# Shaping a helical minibinder for HigA

The target is the killer suppression protein HigA from Planctomycetia. Its binding site combines a charged helical face with neighboring loops that offer nonpolar patches, and the binder is a 66-residue miniprotein that meets it with two helices.

Target sequence: MLIGYASTKLEKVCTKRKETLKALSQESAEVLPRRLEDLEAFNNLGQIPIRQTPLHFHPLREDRSGEYVIKLKGGDGIVFRPTGDFETSEDGAPILASVTKIEVVLVGNYHSND

Starting binder: DRDEKERLLIAVYDETDKAYDAYRRALEAAPDGGGASRRRLAEAEANYLKAKDRFRWLLAWLQQNS

Predicted starting complex, target first:
């Protein structure tokens, strides 16, 4: 999938090792490039097994409704949302197989408010 | 068939993740290692690259047959 970033700061955290190590634990920083490669390798969100594998891909709820996460280490994750042209069901939920572009909105501990 | 495709993808991804962890452990165990440590690192790296190639191939195949 194509990966965008919600801010220049997030892009630097995700793509520049020095910035990654400043923002994340060493464990999460070491796995982050691989997790981003996995997201790039998947052709659409519908290919990612829900709550399976070490990715533990799943939708978020409440204040992060419409966002999704894959796990890093500890309580850390990559939180992202669908972008571009994608289809929605009658309930307004994204049809995951139609999602080919995503935007990273948070990298790190996402549990503090969920 | 659809459930079988997902089970195959899970299995192939898990193999890639295990191979990555083994590669990372080999890197950490022998930063200045001798010949045996270099051989173990090279083997772990080769195994990881093979697992990644299988994962990428499977994703391409699943897209064609979805």
């Amino acid at each position: 999938m194509l990966i965008g970033y919600a801010s220049t700061k997030l892009e630097k955290v995700c793509t520049k090792r020095k910035e990654t190590l400043k923002a994340l634990s060493q464990e999460s920083a070491e796995v982050l490039p691989r997790r981003l490669e996995d997201l790039e390798a998947f052709n659409n969100l519908g290919q990612i097994p829900i709550r399976q594998t070490p990715l533990h891909f799943h939708p978020l709820r409440e204040d992060r409704s419409g966002e999704y996460v894959i796990k890093l280490k500890g309580g850390d994750g990559i939180v992202f949302r669908p972008t571009g042209d994608f289809e929605t069901s009658e309930d307004g939920a994204p049809i995951l197989a139609s999602v080919t572009k995503i935007e990273v909105v948070l990298v790190g501990n996402y549990h503090s408010n969920d | 068939d659809r459930d079988e495709k997902e089970r195959l993808l899970i299995a192939v991804y898990d193999e890639t993740d295990k191979a990555y962890d083994a590669y990372r452990r080999a890197l950490e165990a022998a930063p200045d290692g001798g010949g045996a440590s270099r051989r173990r690192l090279a083997e772990a790296e080769a195994n990881y690259l093979k697992a990644k190639d299988r994962f990428r191939w499977l994703l391409a195949w699943l897209q064609q047959n979805s």

All structures here are computed, and each outcome is inferred from those models rather than measured. Every round mutates the parent sequence, meaning the best design so far. Target residues are marked as such, and all others belong to the binder.

## The ends of the contact surface

Round 1 is Glu6→Tyr/Asp17→Leu/Glu28→Leu. Glu6 grazes target Pro49, Asp17 forms salt bridges with target Arg34 and Arg35, and Glu28 sits near the like charge of target Glu30. The prediction for this variant is much weaker binding. No reliable pose emerges, but leaving two arginines facing leucine instead of a carboxylate is a plausible cost.

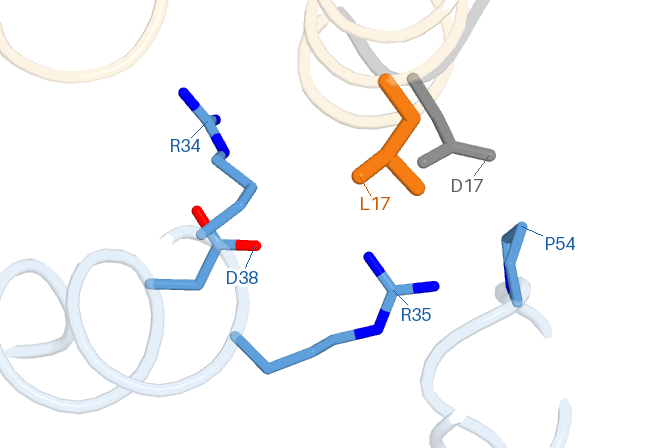
Asp17→Leu near target Arg34 and Arg35, with the old side chain gray, the new one orange and target residues blue. Dashes in these pictures mark polar contacts in a single prediction; the text counts only contacts that most of the models share.

Round 2 brings Leu9→Ile/Gln63→His. Leu9 rests on target Pro49, and Gln63 hydrogen-bonds to target Asn43. The computed result is tighter binding, and this becomes the parent sequence. Ile9 still meets the proline, while His63 lies against the asparagine without that bond. Leu59 shifts its backbone hydrogen bond from target Asn43 to Gln47, and Asp17 loses its bridge to target Arg35. A better seating of helix 2 may explain the gain.

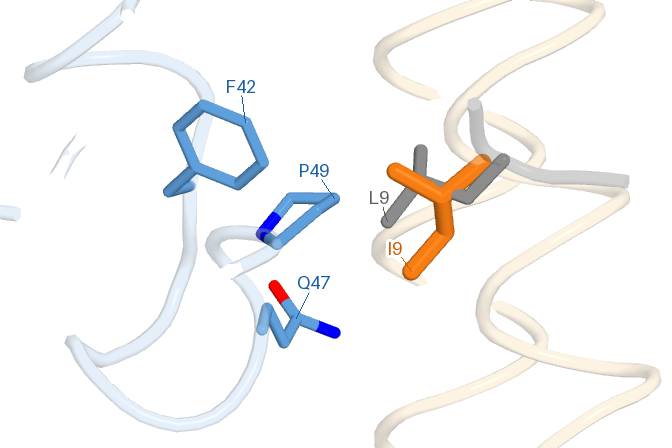
Leu9→Ile beside target Phe42, Gln47 and Pro49.

Round 3 tries Glu6→Asp/Leu62→Trp. Glu6 now lies against target Pro49, and Leu62 only brushes target Gln47. With these in place, predicted binding falls sharply. Trp62 does settle on the glutamine, but the shorter Asp6 barely reaches the proline. Lost reach or an awkwardly large indole could be responsible.

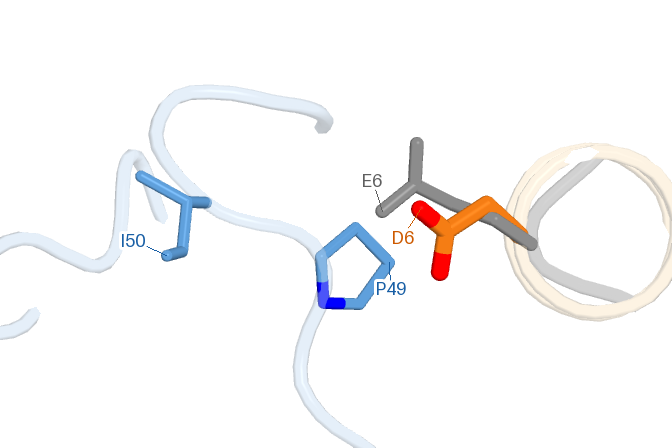
Glu6→Asp near target Pro49 and Ile50.

## Helix 2 and the target's helical face

Round 4 makes Phe55→Leu/Arg56→Asn. Phe55 covers target Ala41 and Phe42, while Arg56 just reaches target Ala41. Relative to the parent sequence, the modelled interaction is far weaker. The model finds no dependable pose. Leucine probably covers this nonpolar patch less well than a ring, though asparagine, a poor helix former, may also hurt.

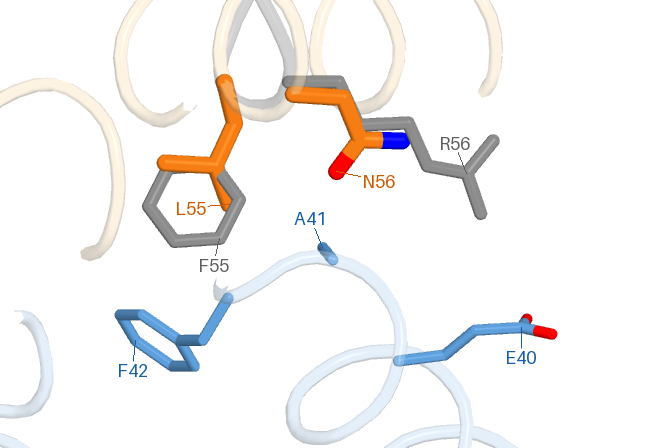
Phe55→Leu/Arg56→Asn overlaid on the parent's pose, by target Ala41 and Phe42.

Round 5 is Tyr20→Trp/Arg24→Ile/Leu62→Tyr. Tyr20 lies on target Arg34 and hydrogen-bonds to the backbone of target Glu30, Arg24 pairs with that glutamate, and Leu62 skims target Gln47. This variant is expected to bind worse. Trp20 keeps the arginine contact and Tyr62 adds little, but both polar links to target Glu30 disappear. The salt bridge, which isoleucine cannot make, may be the costlier loss.

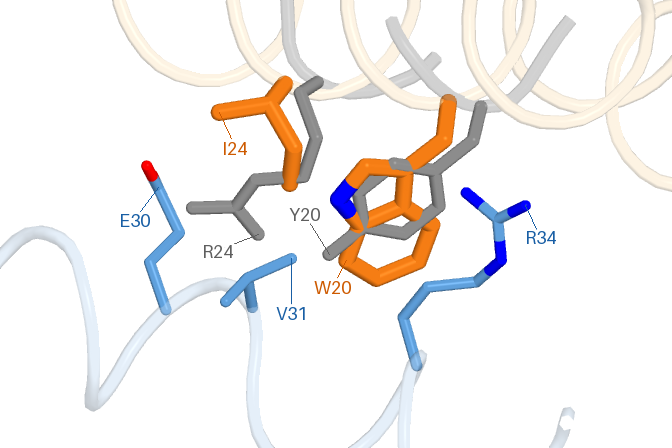
Tyr20→Trp/Arg24→Ile facing target Glu30, Val31 and Arg34.

Round 6 introduces Thr16→Ser/Tyr20→Phe/Leu59→Val. Thr16 hardly touches target Arg34, Tyr20 holds the contacts just described, and Leu59 sits against target Ala41, Phe42 and Gln47. The calculation gives tighter binding, so all three carry forward. Ser16 hydrogen-bonds to target Arg34, Phe20 spans target Val31 and Arg34, and Val59 retains the nonpolar patch. Asp17 switches its salt bridge from target Arg34 to Arg35. The tyrosine hydroxyl appears dispensable, although no mutation can take sole credit.

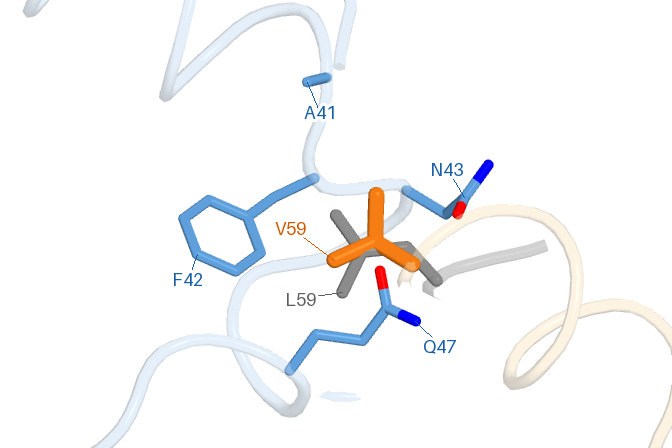
Leu59→Val among target Ala41, Phe42, Asn43 and Gln47.

Round 7 tests Ala60→Val/His63→Ala. Both original residues face target Asn43, Ala60 glancingly and His63 closely. With this pair in place, modelled binding drops steeply. Ala63 still touches the asparagine, but Val60 has no stable partner and Val59 leaves target Ala41. The end of helix 2 may sit less snugly.

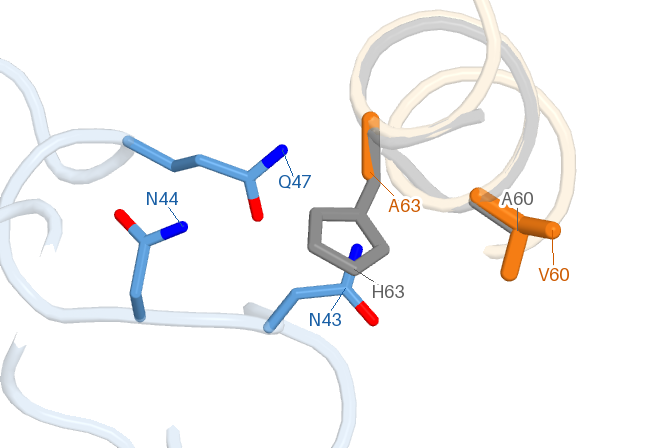
Ala60→Val/His63→Ala near target Asn43, Asn44 and Gln47.

## Along helix 1

Round 8 is Ile10→Phe/Ala60→Asn. Ile10 nestles against target Pro49, Gln52 and Thr53, while Ala60 grazes target Asn43. Compared with the parent sequence, the predicted interaction is much weaker. Phe10 loses the proline, and Asn60 makes only marginal contacts. A flat ring may fit this loop less well than a compact, branched side chain.

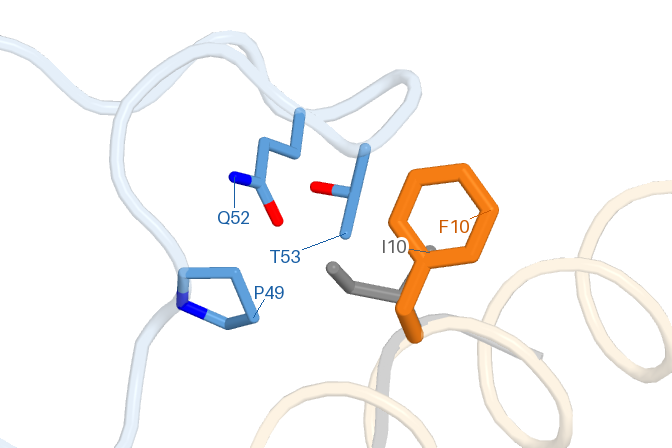
Ile10→Phe against target Pro49, Gln52 and Thr53.

Round 9 combines Asp14→Met/Asp17→Met/Leu62→Ile. Asp14 skims target Thr53 and Pro54, Asp17 pairs with target Arg35, and Leu62 brushes target Gln47. The model has this variant binding worse. Met14 leans on the loop, Met17 rests on target Arg34, and Ile62 remains peripheral. However, the salt bridge goes, as does Tyr13's hydrogen bond to target Arg35. Nonpolar contact apparently does not repay those losses.

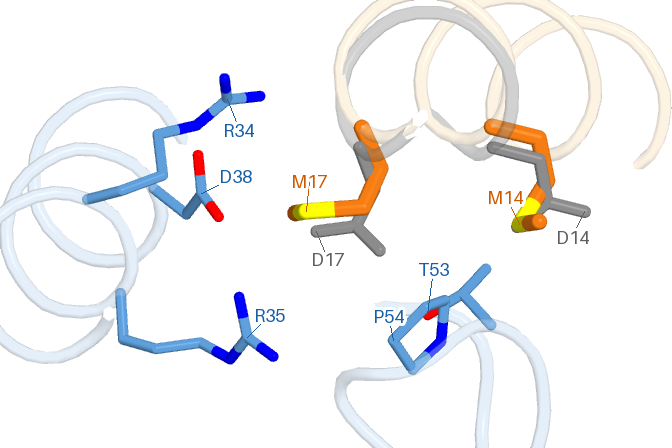
Asp14→Met/Asp17→Met near target Arg34, Arg35, Thr53 and Pro54.

Round 10 makes Ser16→Tyr/Ala60→Thr/His63→Asn. Ser16 hydrogen-bonds to target Arg34, and the other two border target Asn43. Computed binding is far weaker. Tyr16 exchanges serine's bonds for contact with the arginine and a hydrogen bond to target Asp38, while Thr60 and Asn63 stay beside target Asn43. Further contacts appear elsewhere, so the interface gives no clear explanation.

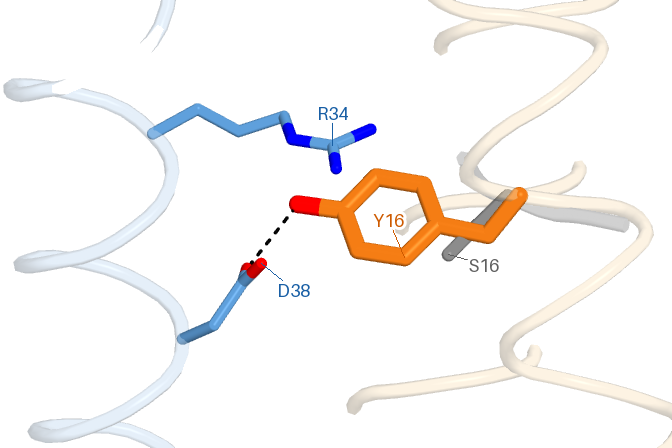
Ser16→Tyr beside target Arg34 and Asp38.

Round 11 is Glu6→Asp/Tyr13→Lys/Asp21→Tyr. Glu6 rests on target Pro49, and Asp21 barely reaches target Lys73. Tyr13 hydrogen-bonds to target Arg35 and Asp38 and lies against target Thr53, Pro54 and Leu55. With these mutations, expected binding falls a long way. No trustworthy pose remains. Lysine lacks the ring and would bring positive charge toward target Arg35, though Asp6 also featured in round 3's decline.

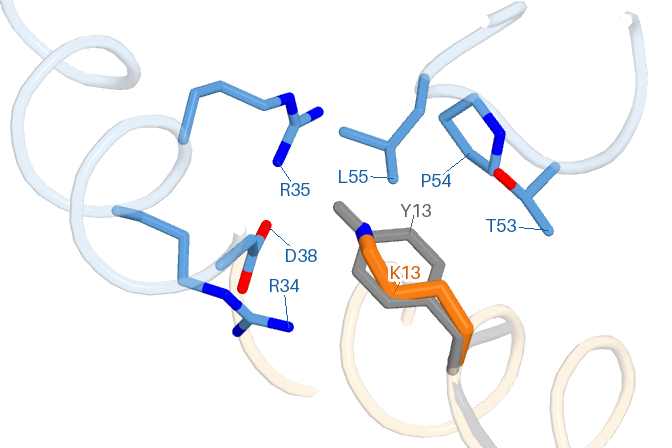
Tyr13→Lys overlaid on the parent's pose, among target Arg35, Asp38, Thr53 and Leu55.

Round 12 tries Ile9→Val/Tyr13→Arg/Phe20→Met. Ile9 touches target Phe42 and Pro49, Tyr13 links the target's helix and loop, and Phe20 covers target Val31 and Arg34. Against the parent sequence, the computed interaction is much weaker. Again the pose is uncertain. Arginine could in principle pair with target Asp38, but it probably cannot replace tyrosine's nonpolar surface, and a second ring is lost too.

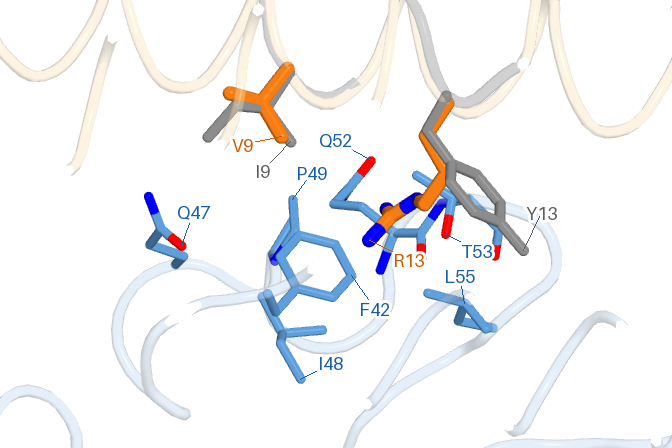
Ile9→Val/Tyr13→Arg overlaid on the parent's pose, near target Phe42, Pro49, Thr53 and Leu55.

Round 13 brings Asp1→Ser/Asp14→Asn/Glu28→His. Asp1 has no steady partner, Asp14 grazes target Thr53 and Pro54, and Glu28 lies near target Glu30. This variant is predicted to bind better and becomes the parent sequence. Ser1 stays free, Asn14 hydrogen-bonds to the backbone of target Gln52, and His28 bonds to target Glu30. Glu6 trades target Pro49 for a salt bridge with target Arg51. Replacing carboxylates with hydrogen-bond donors likely helps, removing a repulsion along the way.

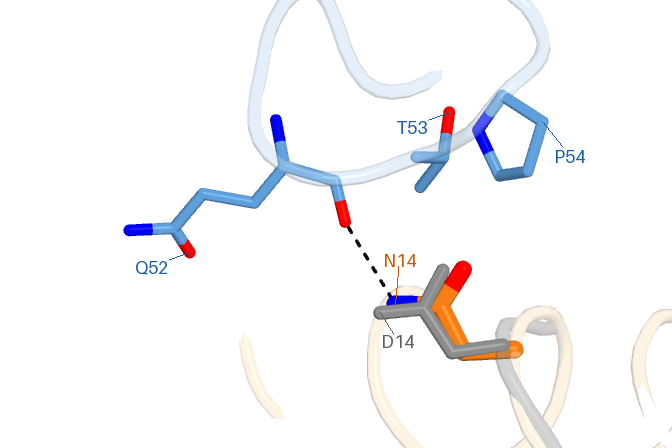
Asp14→Asn beside target Gln52, Thr53 and Pro54.

## The center of the interface and its borders

Round 14 is Ile9→Trp/Phe55→Glu/Val59→Ile. Ile9 contacts target Pro49, Phe55 contacts target Phe42, and Val59 meets target Ala41, Phe42 and Gln47. The calculation yields far weaker binding. Trp9 reaches target Phe42, but Glu55 and Ile59 both leave it. Glu55 pairs with target Arg34 at the price of approaching target Asp38. Putting a charge into a nonpolar cluster is a likely penalty.

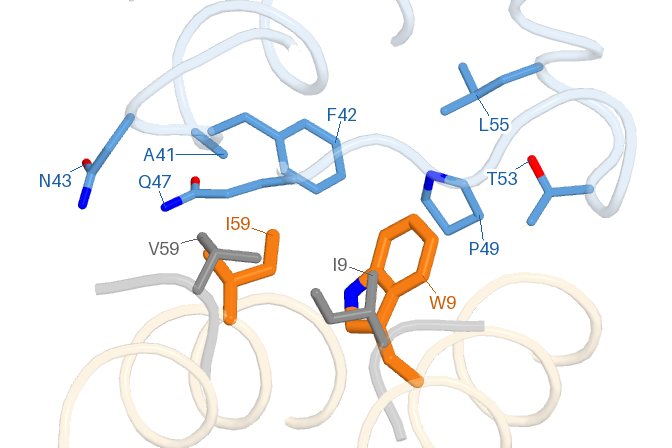
Ile9→Trp/Val59→Ile around target Ala41, Phe42 and Pro49.

Round 15 makes Tyr13→Leu/Asn14→His/Arg24→Lys. Tyr13 bonds to target Arg35 and Asp38, Asn14 to the backbone of target Gln52, and Arg24 to target Glu30. With these in place, predicted binding falls. His14 preserves the backbone bond, but Leu13 keeps only target Thr53 and Leu55, and Lys24 barely reaches the glutamate. The missing hydroxyl and salt bridge probably both matter.

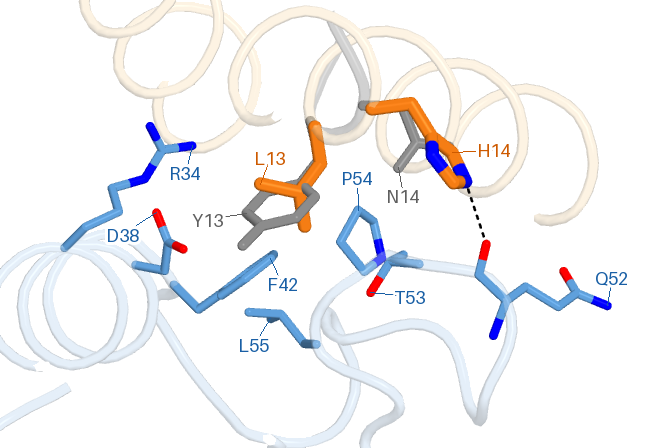
Tyr13→Leu/Asn14→His near target Asp38, Gln52, Thr53 and Leu55.

Round 16 tests Ile10→Phe/Asp17→Glu/Arg24→Lys. Ile10 fits against target Pro49, Gln52 and Thr53, while Asp17 and Arg24 pair with target Arg35 and Glu30 respectively. Relative to the parent sequence, the modelled interaction is much weaker. Glu17 bridges both target Arg34 and Arg35, yet Phe10 again loses the proline, Lys24 again loses its salt bridge, and Asn14 leaves the loop. Conserving charge does not seem to conserve fit.

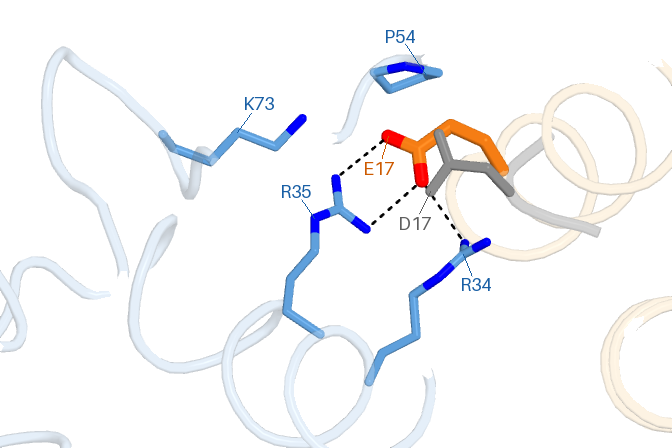
Asp17→Glu facing target Arg34, Arg35 and Pro54.

Round 17 is Ile9→Val/Tyr13→Met/Lys52→Ala. Ile9 rests on target Pro49, Tyr13 bonds to target Arg35 and Asp38, and Lys52 pairs with target Glu37. The prediction is far weaker binding. Val9 and Met13 make ample nonpolar contact, including with target Phe42, but methionine lacks tyrosine's hydrogen bonds and Ala52 has no lasting partner. Filling space seems insufficient here.

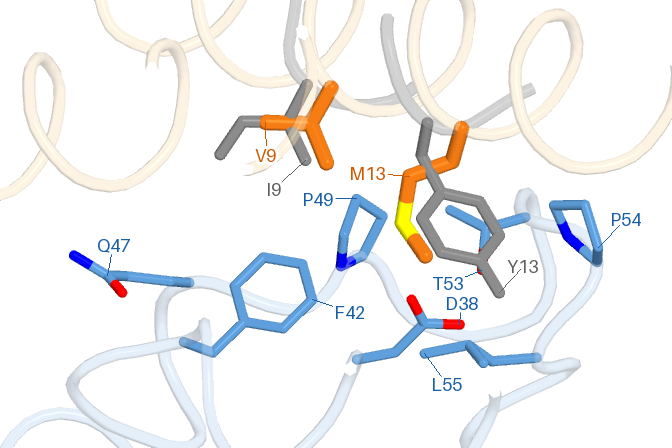
Ile9→Val/Tyr13→Met among target Asp38, Phe42, Pro49 and Leu55.

## The assembled interface

The best design is that of round 13, which also carries the mutations of rounds 2 and 6. It is predicted to bind far better than the start, with a confidently modelled interface.

Final binder: SRDEKERLIIAVYNESDKAFDAYRRALHAAPDGGGASRRRLAEAEANYLKAKDRFRWLVAWLHQNS

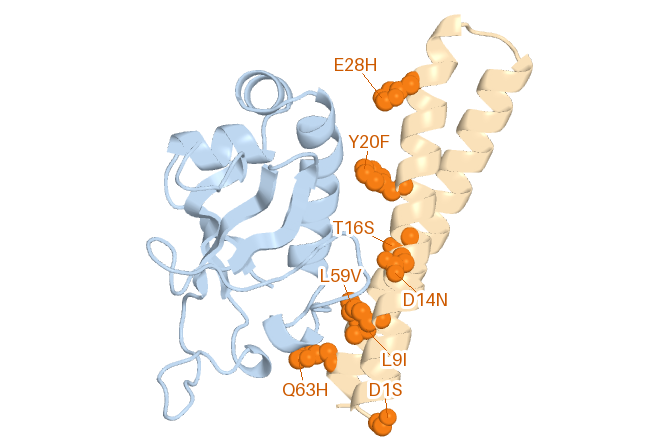
The final complex, with the target pale blue, the binder pale orange and the mutated side chains as orange spheres.

Because mutations always come in groups, each positional preference is an inference. The predictions favor tyrosine at binder position 13, with its ring against the target's Thr53 to Leu55 and its hydroxyl by target Arg35 and Asp38. Around it they favor moderate nonpolar side chains: Ile9 and Ile10 on target Pro49, Phe55 and Val59 on target Phe42, and Phe20 on target Val31 and Arg34.

The polar border prefers matched partners. Glu6 meets target Arg51, Asp17 target Arg35, and Lys52 target Glu37, while Arg24 and His28 share target Glu30. Small Asn14 and Ser16 supply hydrogen bonds, and His63 lies against target Asn43.

The predictions argue against replacing Tyr13 or Phe55, adding rings at positions 9, 10 or 16, enlarging Ala60, shortening Glu6 or Arg24, and trading salt bridges for nonpolar bulk.